Side-chain swaps in a nanobody against a bacterial cupin domain protein

The target is a bacterial cupin type-2 domain-containing protein: MRSILTSRVVGATGSVNFIDLTVVPSGSDIGVHTHADDNEEIYVVVSGTATMMVDGRRIAVSAGDVVVNRPGGTHGLWNTGAEELRLVVIEVPVGARGRAGS

The starting nanobody, numbered sequentially along its chain, is: EVQLVESGGGLVQPGGSLRLSCAASGSTSNTFRSAWYRQAPGKGRELVAGISDEGSTDYADSVKGRFTISRDNAKNTLYLQMNSLRPEDTAVYYCAFFKIYGGNSDGGTYWGQGTLVTVSS

Here is the predicted structure of the unmutated complex.
């Protein structure tokens, strides 16, 4: 399995938990997982292409696309393209659907 | 749970042809894409050709017009027809199946062990 690389560009201030640059080599994947209820993740595709699964729906993504991965949703990402995929991942906290202790 | 075995590699002269096979055993359900990758000595692994579960194909620019990906669903086998081979095609070729989550198997990408293609005069 080929490793992905994630760099935390800047610890965000205010309402954003983090902003990361993630590099996914061709043929690598982030894996399918169910997201926590206390945040959403925004993927901004900077360059390259990939296939995503978002809540059971398969979509193709490319540079300029923005995908919002909802709190409690299930998503995965595969770099099915020829070039490395570069994306910015932004995590934003949301309200109490995933309260601690639930 | 899915096992992939490549075959068909070998030594061939420039201009020659080879056909690679990737036999899949075990569960191939939830596979949405199959592809051939290659890795030359000292280089990273690169995509050569892919085919989706709907039959759409894509190729690296360096092989377009020379290589053809295909599959036989009845035989559960992926193929790569390589024509007009060049020394720069020398690499270990891997097949890959891209699987969505299913059963006890992890979602992700599954790889064979590779088959060596050497193009040399």
């Amino acid at each position: 399995m080929r490793s992905i690389l994630t760099s935390r560009v800047v610890g965000a201030t205010g309402s954003v938990n983090f902003i990361d640059l993630t590099v996914v080599p061709s043929g690598s994947d982030i894996g399918v997982h169910t997201h926590a209820d206390d945040n959403e993740e925004i993927y901004v595709v900077v360059s390259g292409t990939a296939t995503m699964m978002v809540d059971g729906r398969r979509i193709a993504v490319s540079a300029g696309d923005v995908v919002v991965n909802r709190p409690g949703g299930t998503h995965g990402l595969w770099n099915t393209g020829a070039e490395e995929l570069r994306l910015v991942v932004i995590e934003v906290p949301v309200g109490a659907r995933g309260r601690a202790g639930s | 749970e899915v096992q992939l075995v490549e075959s068909g590699g070998g030594l061939v002269q420039p201009g020659g042809s080879l056909r690679l096979s990737c036999a899949a055993s075990g569960s191939t359900s939830n596979t949405f894409r199959s592809a051939w990758y290659r890795q030359a000595p000292g280089k990273g692994r690169e995509l050569v050709a892919g085919i989706s579960d709907e039959g759409s194909t894509d190729y690296a620019d360096s092989v377009k017009g020379r290589f053809t990906i295909s599959r036989d669903n009845a035989k559960n086998t992926l193929y790569l027809q390589m024509n007009s081979l060049r020394p720069e095609d020398t690499a270990v070729y891997y097949c890959a199946f891209f699987k969505i989550y299913g059963g006890n198997s992890d979602g992700g990408t599954y790889w064979g062990q590779g088959t060596l293609v050497t193009v040399s005069s």

All structures and binding outcomes described here come from computation, not measurement.

The first mutant changes aspartate 53 to glycine in CDR2 and tyrosine 101 to leucine in CDR3. The aspartate forms a salt bridge with the target's Arg58, and the tyrosine lies against its Val32. The mutant is predicted to bind far worse than the start, with no reliable placement on the target. Losing the charge pair may contribute, but neither swap is isolated.

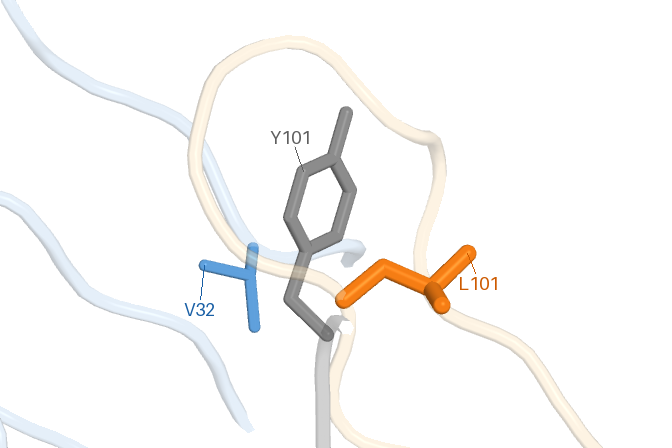
Tyrosine 101 to leucine beside the target's Val32, with the old side chain gray, the new one orange and target residues blue. These views use one predicted model apiece and draw its polar contacts as dashes; the text follows the consensus of the predictions, so the two can differ.

The next mutant changes only tyrosine 101 to proline, at the same contact with Val32. It comes out far ahead in the prediction and becomes the working design. Proline still meets Val32, while the nanobody's Thr109 loses a hydrogen bond to the backbone of target Gly27. The contacts do not explain the gain; proline may stiffen CDR3 in a favorable shape.

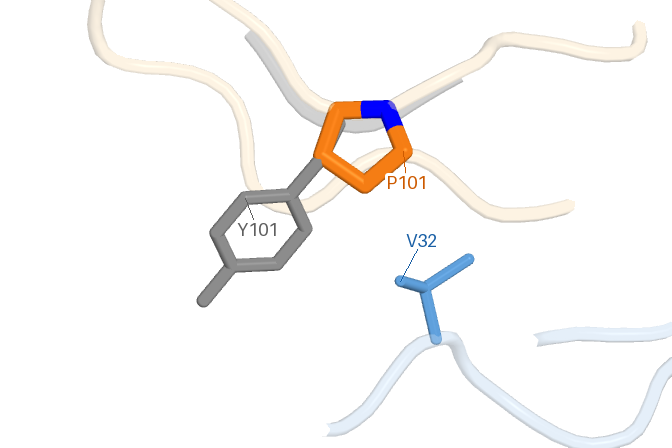
Tyrosine 101 to proline, with the target's Val32.

Changing phenylalanine 98 to glycine removes a CDR3 ring that rests on the target's Gly27, Trp78 and Thr80. This mutant underperforms heavily in silico, and its binding arrangement is uncertain. Glycine probably leaves a hollow where the ring was buried.

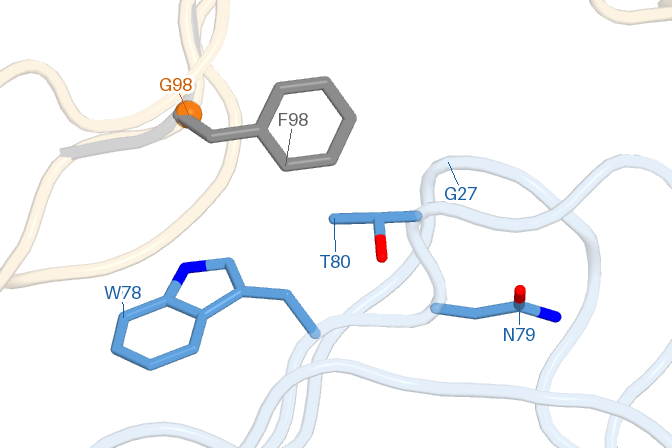
Phenylalanine 98 to glycine, with the target's Gly27, Trp78 and Thr80.

Further along CDR3, a swap of glycine 108 to lysine alters a residue whose backbone hydrogen-bonds to the target's Trp78. Predicted binding is worse. The bond disappears and lysine only grazes Trp78 and target Asp29, suggesting that a side chain disturbs the backbone's close approach.

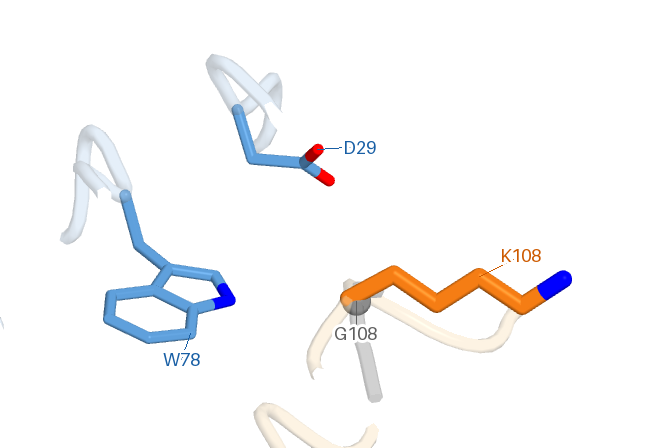
Glycine 108 to lysine, with the target's Asp29 and Trp78.

Swapping glycine 108 to tyrosine puts a ring at that same backbone contact. The mutant falls far behind in the prediction. Tyrosine also loses the bond and merely brushes Asp29 and Trp78, so its bulk seems to bring no useful packing.

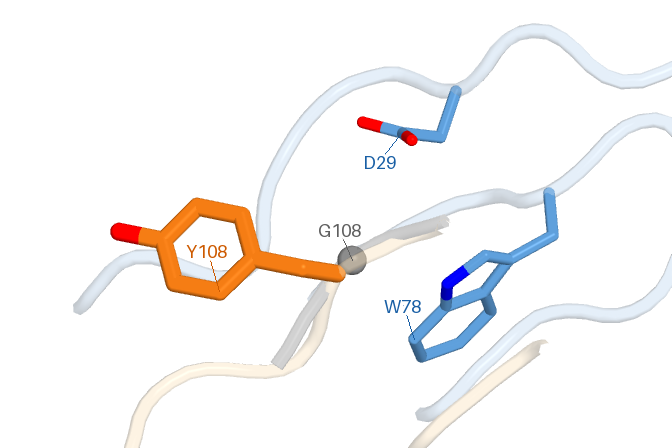
Glycine 108 to tyrosine, with the target's Asp29 and Trp78.

In CDR1, the next swap is arginine 33 to threonine. The arginine lies against the target's Thr80 and hydrogen-bonds to its backbone. The mutant is predicted to bind far worse, and no dependable complex emerges. Lost contact with Thr80 or a poor fit of the branched threonine could be responsible.

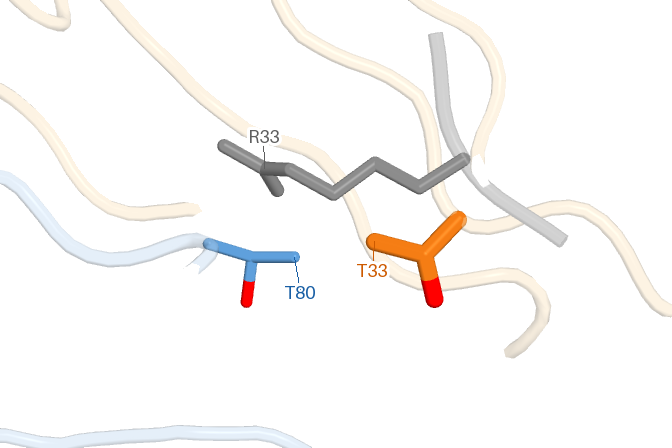
Arginine 33 to threonine, with the target's Thr80.

Changing isoleucine 100 to phenylalanine enlarges a CDR3 residue that touches the target's Trp78 in the working design. The mutant outperforms that design in silico and replaces it. The ring reaches target Met53 and Arg58 as well as Trp78, although the nanobody's Phe32 loses contact with Arg58. A broad nonpolar face probably covers this patch more fully.

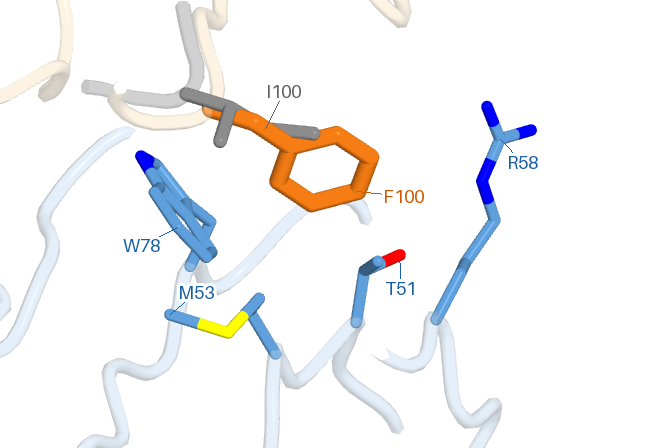
Isoleucine 100 to phenylalanine, with the target's Thr51, Met53, Arg58 and Trp78.

A swap of phenylalanine 98 to tyrosine adds a hydroxyl to the ring lying on Gly27, Trp78 and Thr80. The mutant comes out behind in the prediction. Tyrosine keeps Trp78 and Thr80 but loses Gly27, while the framework's Tyr37 gains a hydrogen bond to target Ser26. The site may be too snug for the hydroxyl.

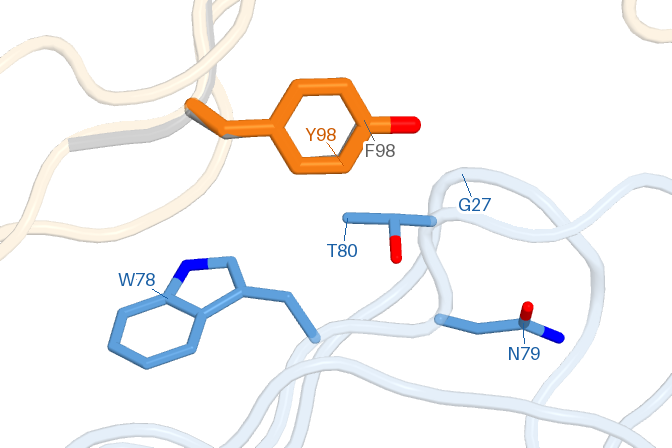
Phenylalanine 98 to tyrosine, with the target's Gly27, Trp78 and Thr80.

Changing phenylalanine 32 to isoleucine replaces a CDR1 ring that sits against the target's Thr51, Trp78 and Thr80. Predicted binding is much worse. Isoleucine touches Thr51 and Arg58 but neither Trp78 nor Thr80, which suggests that a nonpolar side chain needs the ring's reach and flatness here.

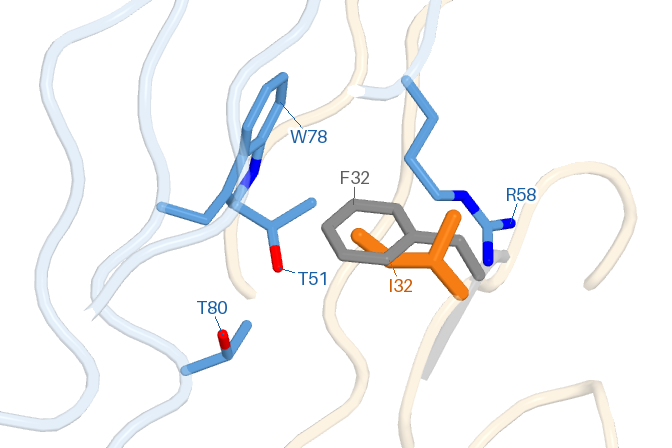
Phenylalanine 32 to isoleucine, with the target's Thr51, Arg58, Trp78 and Thr80.

Swapping phenylalanine 100 to tryptophan widens the ring on the target's Met53, Arg58 and Trp78. The prediction is about level, and phenylalanine stays. Tryptophan keeps those partners and adds target Arg57. Elsewhere in the nanobody, Phe32 regains Arg58 and Tyr37 bonds to Ser26, but Pro101 loses a contact with Met53. These changes may offset one another.

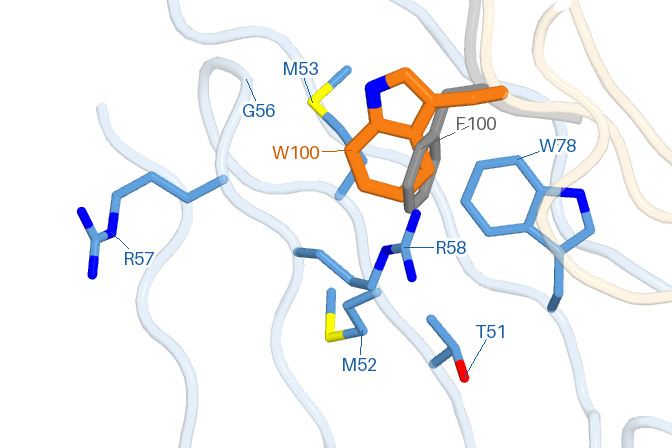
Phenylalanine 100 to tryptophan, with the target's Met53, Arg57, Arg58 and Trp78.

Changing glycine 108 to serine places a small side chain at the backbone bond to Trp78. The mutant underperforms in silico. Serine scarcely meets Trp78, and the neighboring Thr109 loses its backbone hydrogen bond to target Asp29. Since lysine and tyrosine also break the Trp78 bond, the loop probably needs glycine's small size or unusual backbone angles.

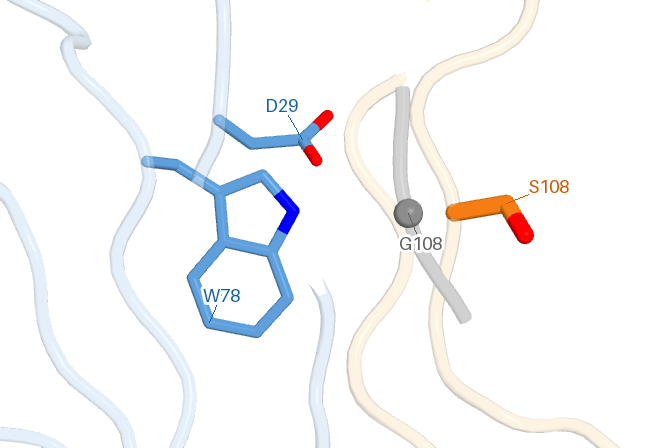
Glycine 108 to serine, with the target's Asp29 and Trp78.

Another mutant combines phenylalanine 32 to threonine with aspartate 106 to serine. The ring contacts Thr51, Trp78 and Thr80, whereas the CDR3 aspartate only skims the target's Val32. The pair comes out far behind in the prediction, without a trustworthy docked position. The isoleucine result makes the lost ring the likelier cause, though the swaps are not separated.

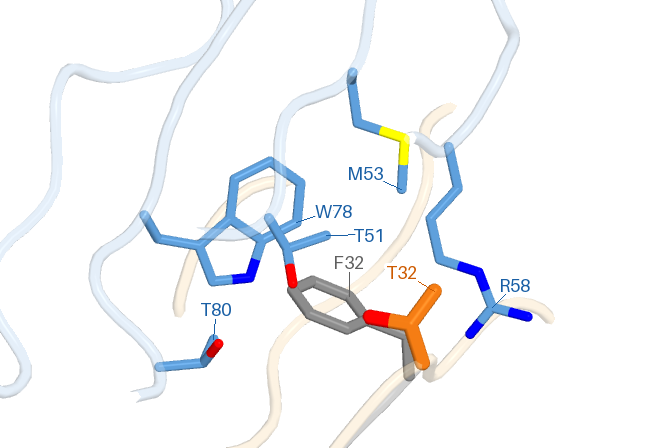
Phenylalanine 32 to threonine, with the target's Thr51, Trp78 and Thr80.

Swapping phenylalanine 32 to leucine keeps a nonpolar residue facing Thr51, Trp78 and Thr80. This mutant is predicted to bind far worse and cannot be placed with confidence. Like isoleucine, leucine seems unable to substitute for an aromatic ring.

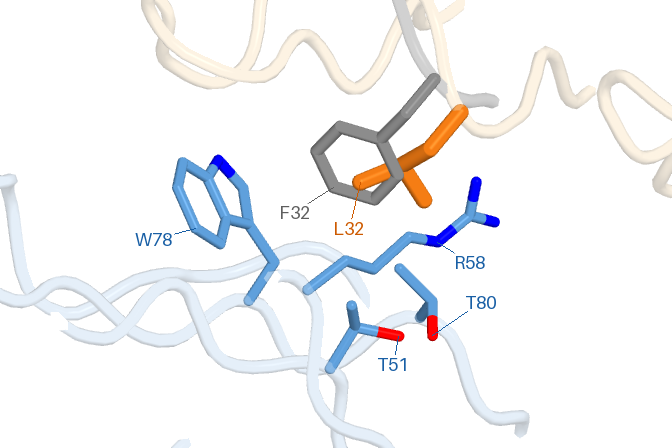
Phenylalanine 32 to leucine, with the target's Thr51, Trp78 and Thr80.

Changing proline 101 to tyrosine restores the starting residue where proline now touches the target's Val32 and Met53. The mutant underperforms by a wide margin in silico. Tyrosine retains only Val32, consistent with proline offering a better loop shape and a closer fit.

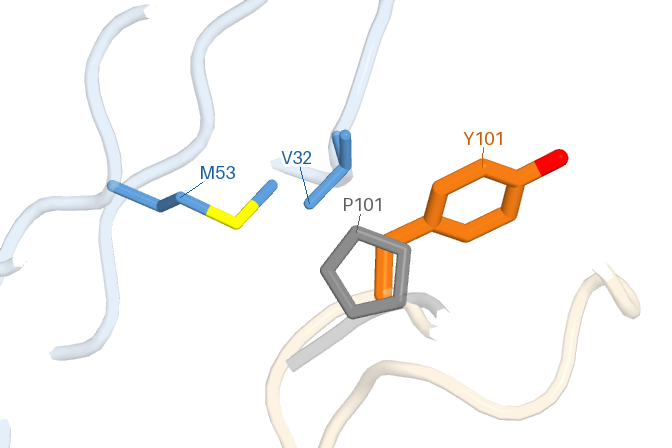
Proline 101 to tyrosine, with the target's Val32 and Met53.

A swap of arginine 33 to alanine removes the long side chain that contacts and hydrogen-bonds to Thr80. Predicted binding is essentially unchanged, and arginine is kept. Alanine hardly reaches Thr80, while the nanobody's Tyr37 gains the bond to Ser26. Arginine's contacts therefore look dispensable here. The threonine result may reflect its branching, or the earlier background, which lacked Phe100.

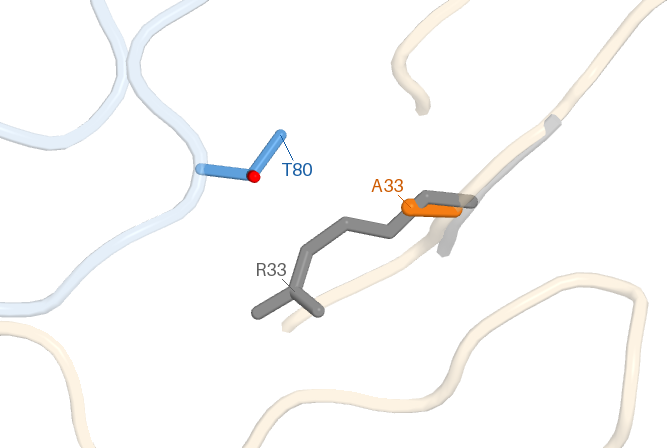
Arginine 33 to alanine, with the target's Thr80.

Changing proline 101 to asparagine brings a polar residue to the contact with the target's Val32 and Met53. The mutant is predicted to bind worse. Like tyrosine, asparagine keeps Val32 and loses Met53, and it presumably leaves the loop less constrained.

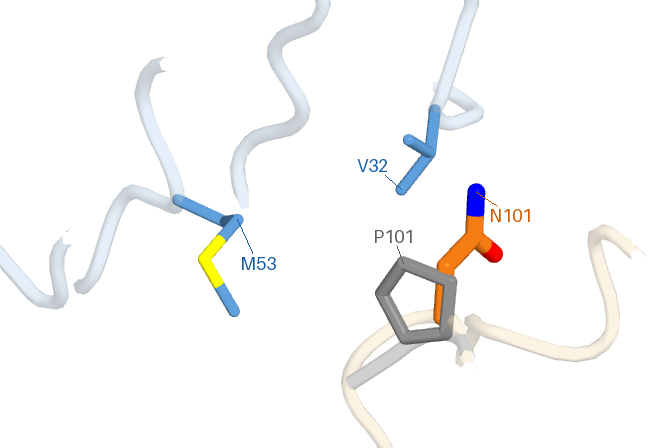
Proline 101 to asparagine, with the target's Val32 and Met53.

The next mutant pairs phenylalanine 98 to histidine with threonine 109 to asparagine. The ring rests on Gly27, Trp78 and Thr80, and the CDR3 threonine hydrogen-bonds to target Asp29 through both backbone and side chain. The prediction puts the mutant far behind. Histidine retains only Trp78, while asparagine contacts Asp29 and hydrogen-bonds to it, to Trp78 and to the Gly27 backbone. These bonds may fail to repay the lost nonpolar packing, but neither swap is tested alone.

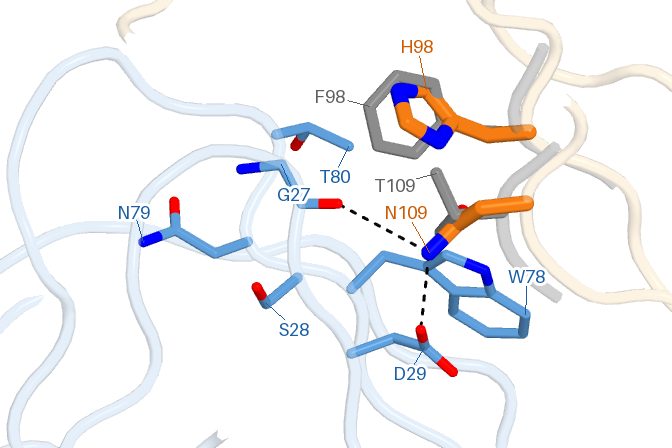
Phenylalanine 98 to histidine and threonine 109 to asparagine, with the target's Gly27, Asp29, Trp78 and Thr80.

Swapping phenylalanine 100 to histidine sets a smaller, polar ring against the target's Met53, Arg58 and Trp78. The mutant underperforms markedly in silico. Histidine keeps Met53 and Trp78, but the Arg58 contact passes to the nanobody's Phe32. With tryptophan tolerated and isoleucine behind, the site appears to prefer a large, hydrophobic ring.

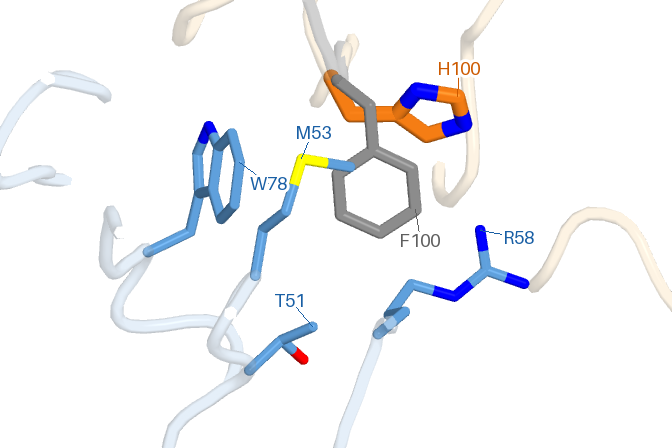
Phenylalanine 100 to histidine, with the target's Met53, Arg58 and Trp78.

Another mutant combines aspartate 106 to proline with threonine 109 to valine. The aspartate grazes the target's Val32, and the threonine hydrogen-bonds to Asp29. The pair comes out ahead in the prediction and becomes the working design. Proline makes no lasting target contact, and valine trades the hydrogen bonds for packing against Gly27 and Asp29. The nanobody's Tyr37 bonds to Ser26, its Lys99 backbone bonds to Trp78, and Pro101 now touches Trp78 too. CDR3 may be better seated, though neither swap can be credited alone.

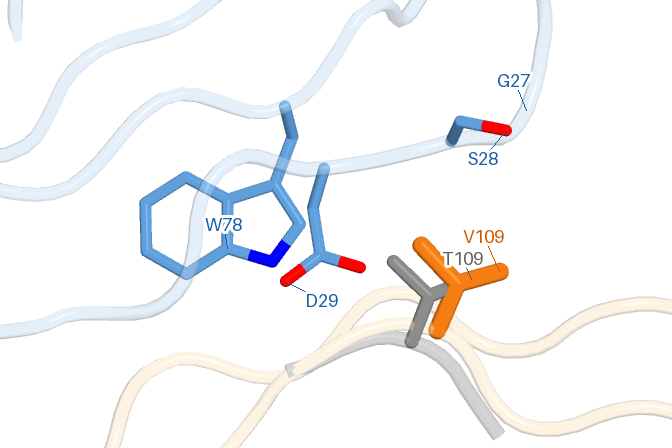
Threonine 109 to valine, with the target's Gly27, Ser28, Asp29 and Trp78.

This design is the best overall. It carries Phe100, Pro101, Pro106 and Val109, has a confidently modelled interface, and is predicted to bind far better than the start: EVQLVESGGGLVQPGGSLRLSCAASGSTSNTFRSAWYRQAPGKGRELVAGISDEGSTDYADSVKGRFTISRDNAKNTLYLQMNSLRPEDTAVYYCAFFKFPGGNSPGGVYWGQGTLVTVSS

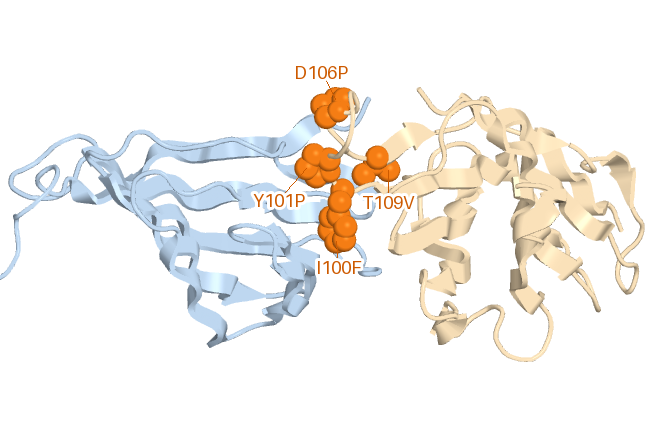
The final complex, with the target pale blue, the nanobody pale orange and side chains that differ from the start as orange spheres.

The predictions favor a binder that surrounds the target's Trp78 with hydrophobic rings. Nanobody positions 32 and 98 do best with phenylalanine, the former also covering target Thr51 and Thr80, the latter Gly27 and Thr80. Position 100 suits phenylalanine or tryptophan, extending over target Met53 and Arg58. Proline is favored at 101, against target Val32 and Met53, and glycine at 108, where the backbone bonds to Trp78. Pro106 and Val109 are supported only as a pair. The nanobody's Asp53 salt bridge to Arg58 and the framework contacts of Tyr37, Leu47 and Trp111 persist, but their individual worth is untested.

The predictions argue against aliphatic replacements at 32, glycine or tyrosine at 98, histidine at 100, tyrosine or asparagine at 101, and added side chains at 108. Position 33 accepts alanine but fares poorly with threonine. Overall, they favor close packing and a well-shaped CDR3 over extra side-chain hydrogen bonds.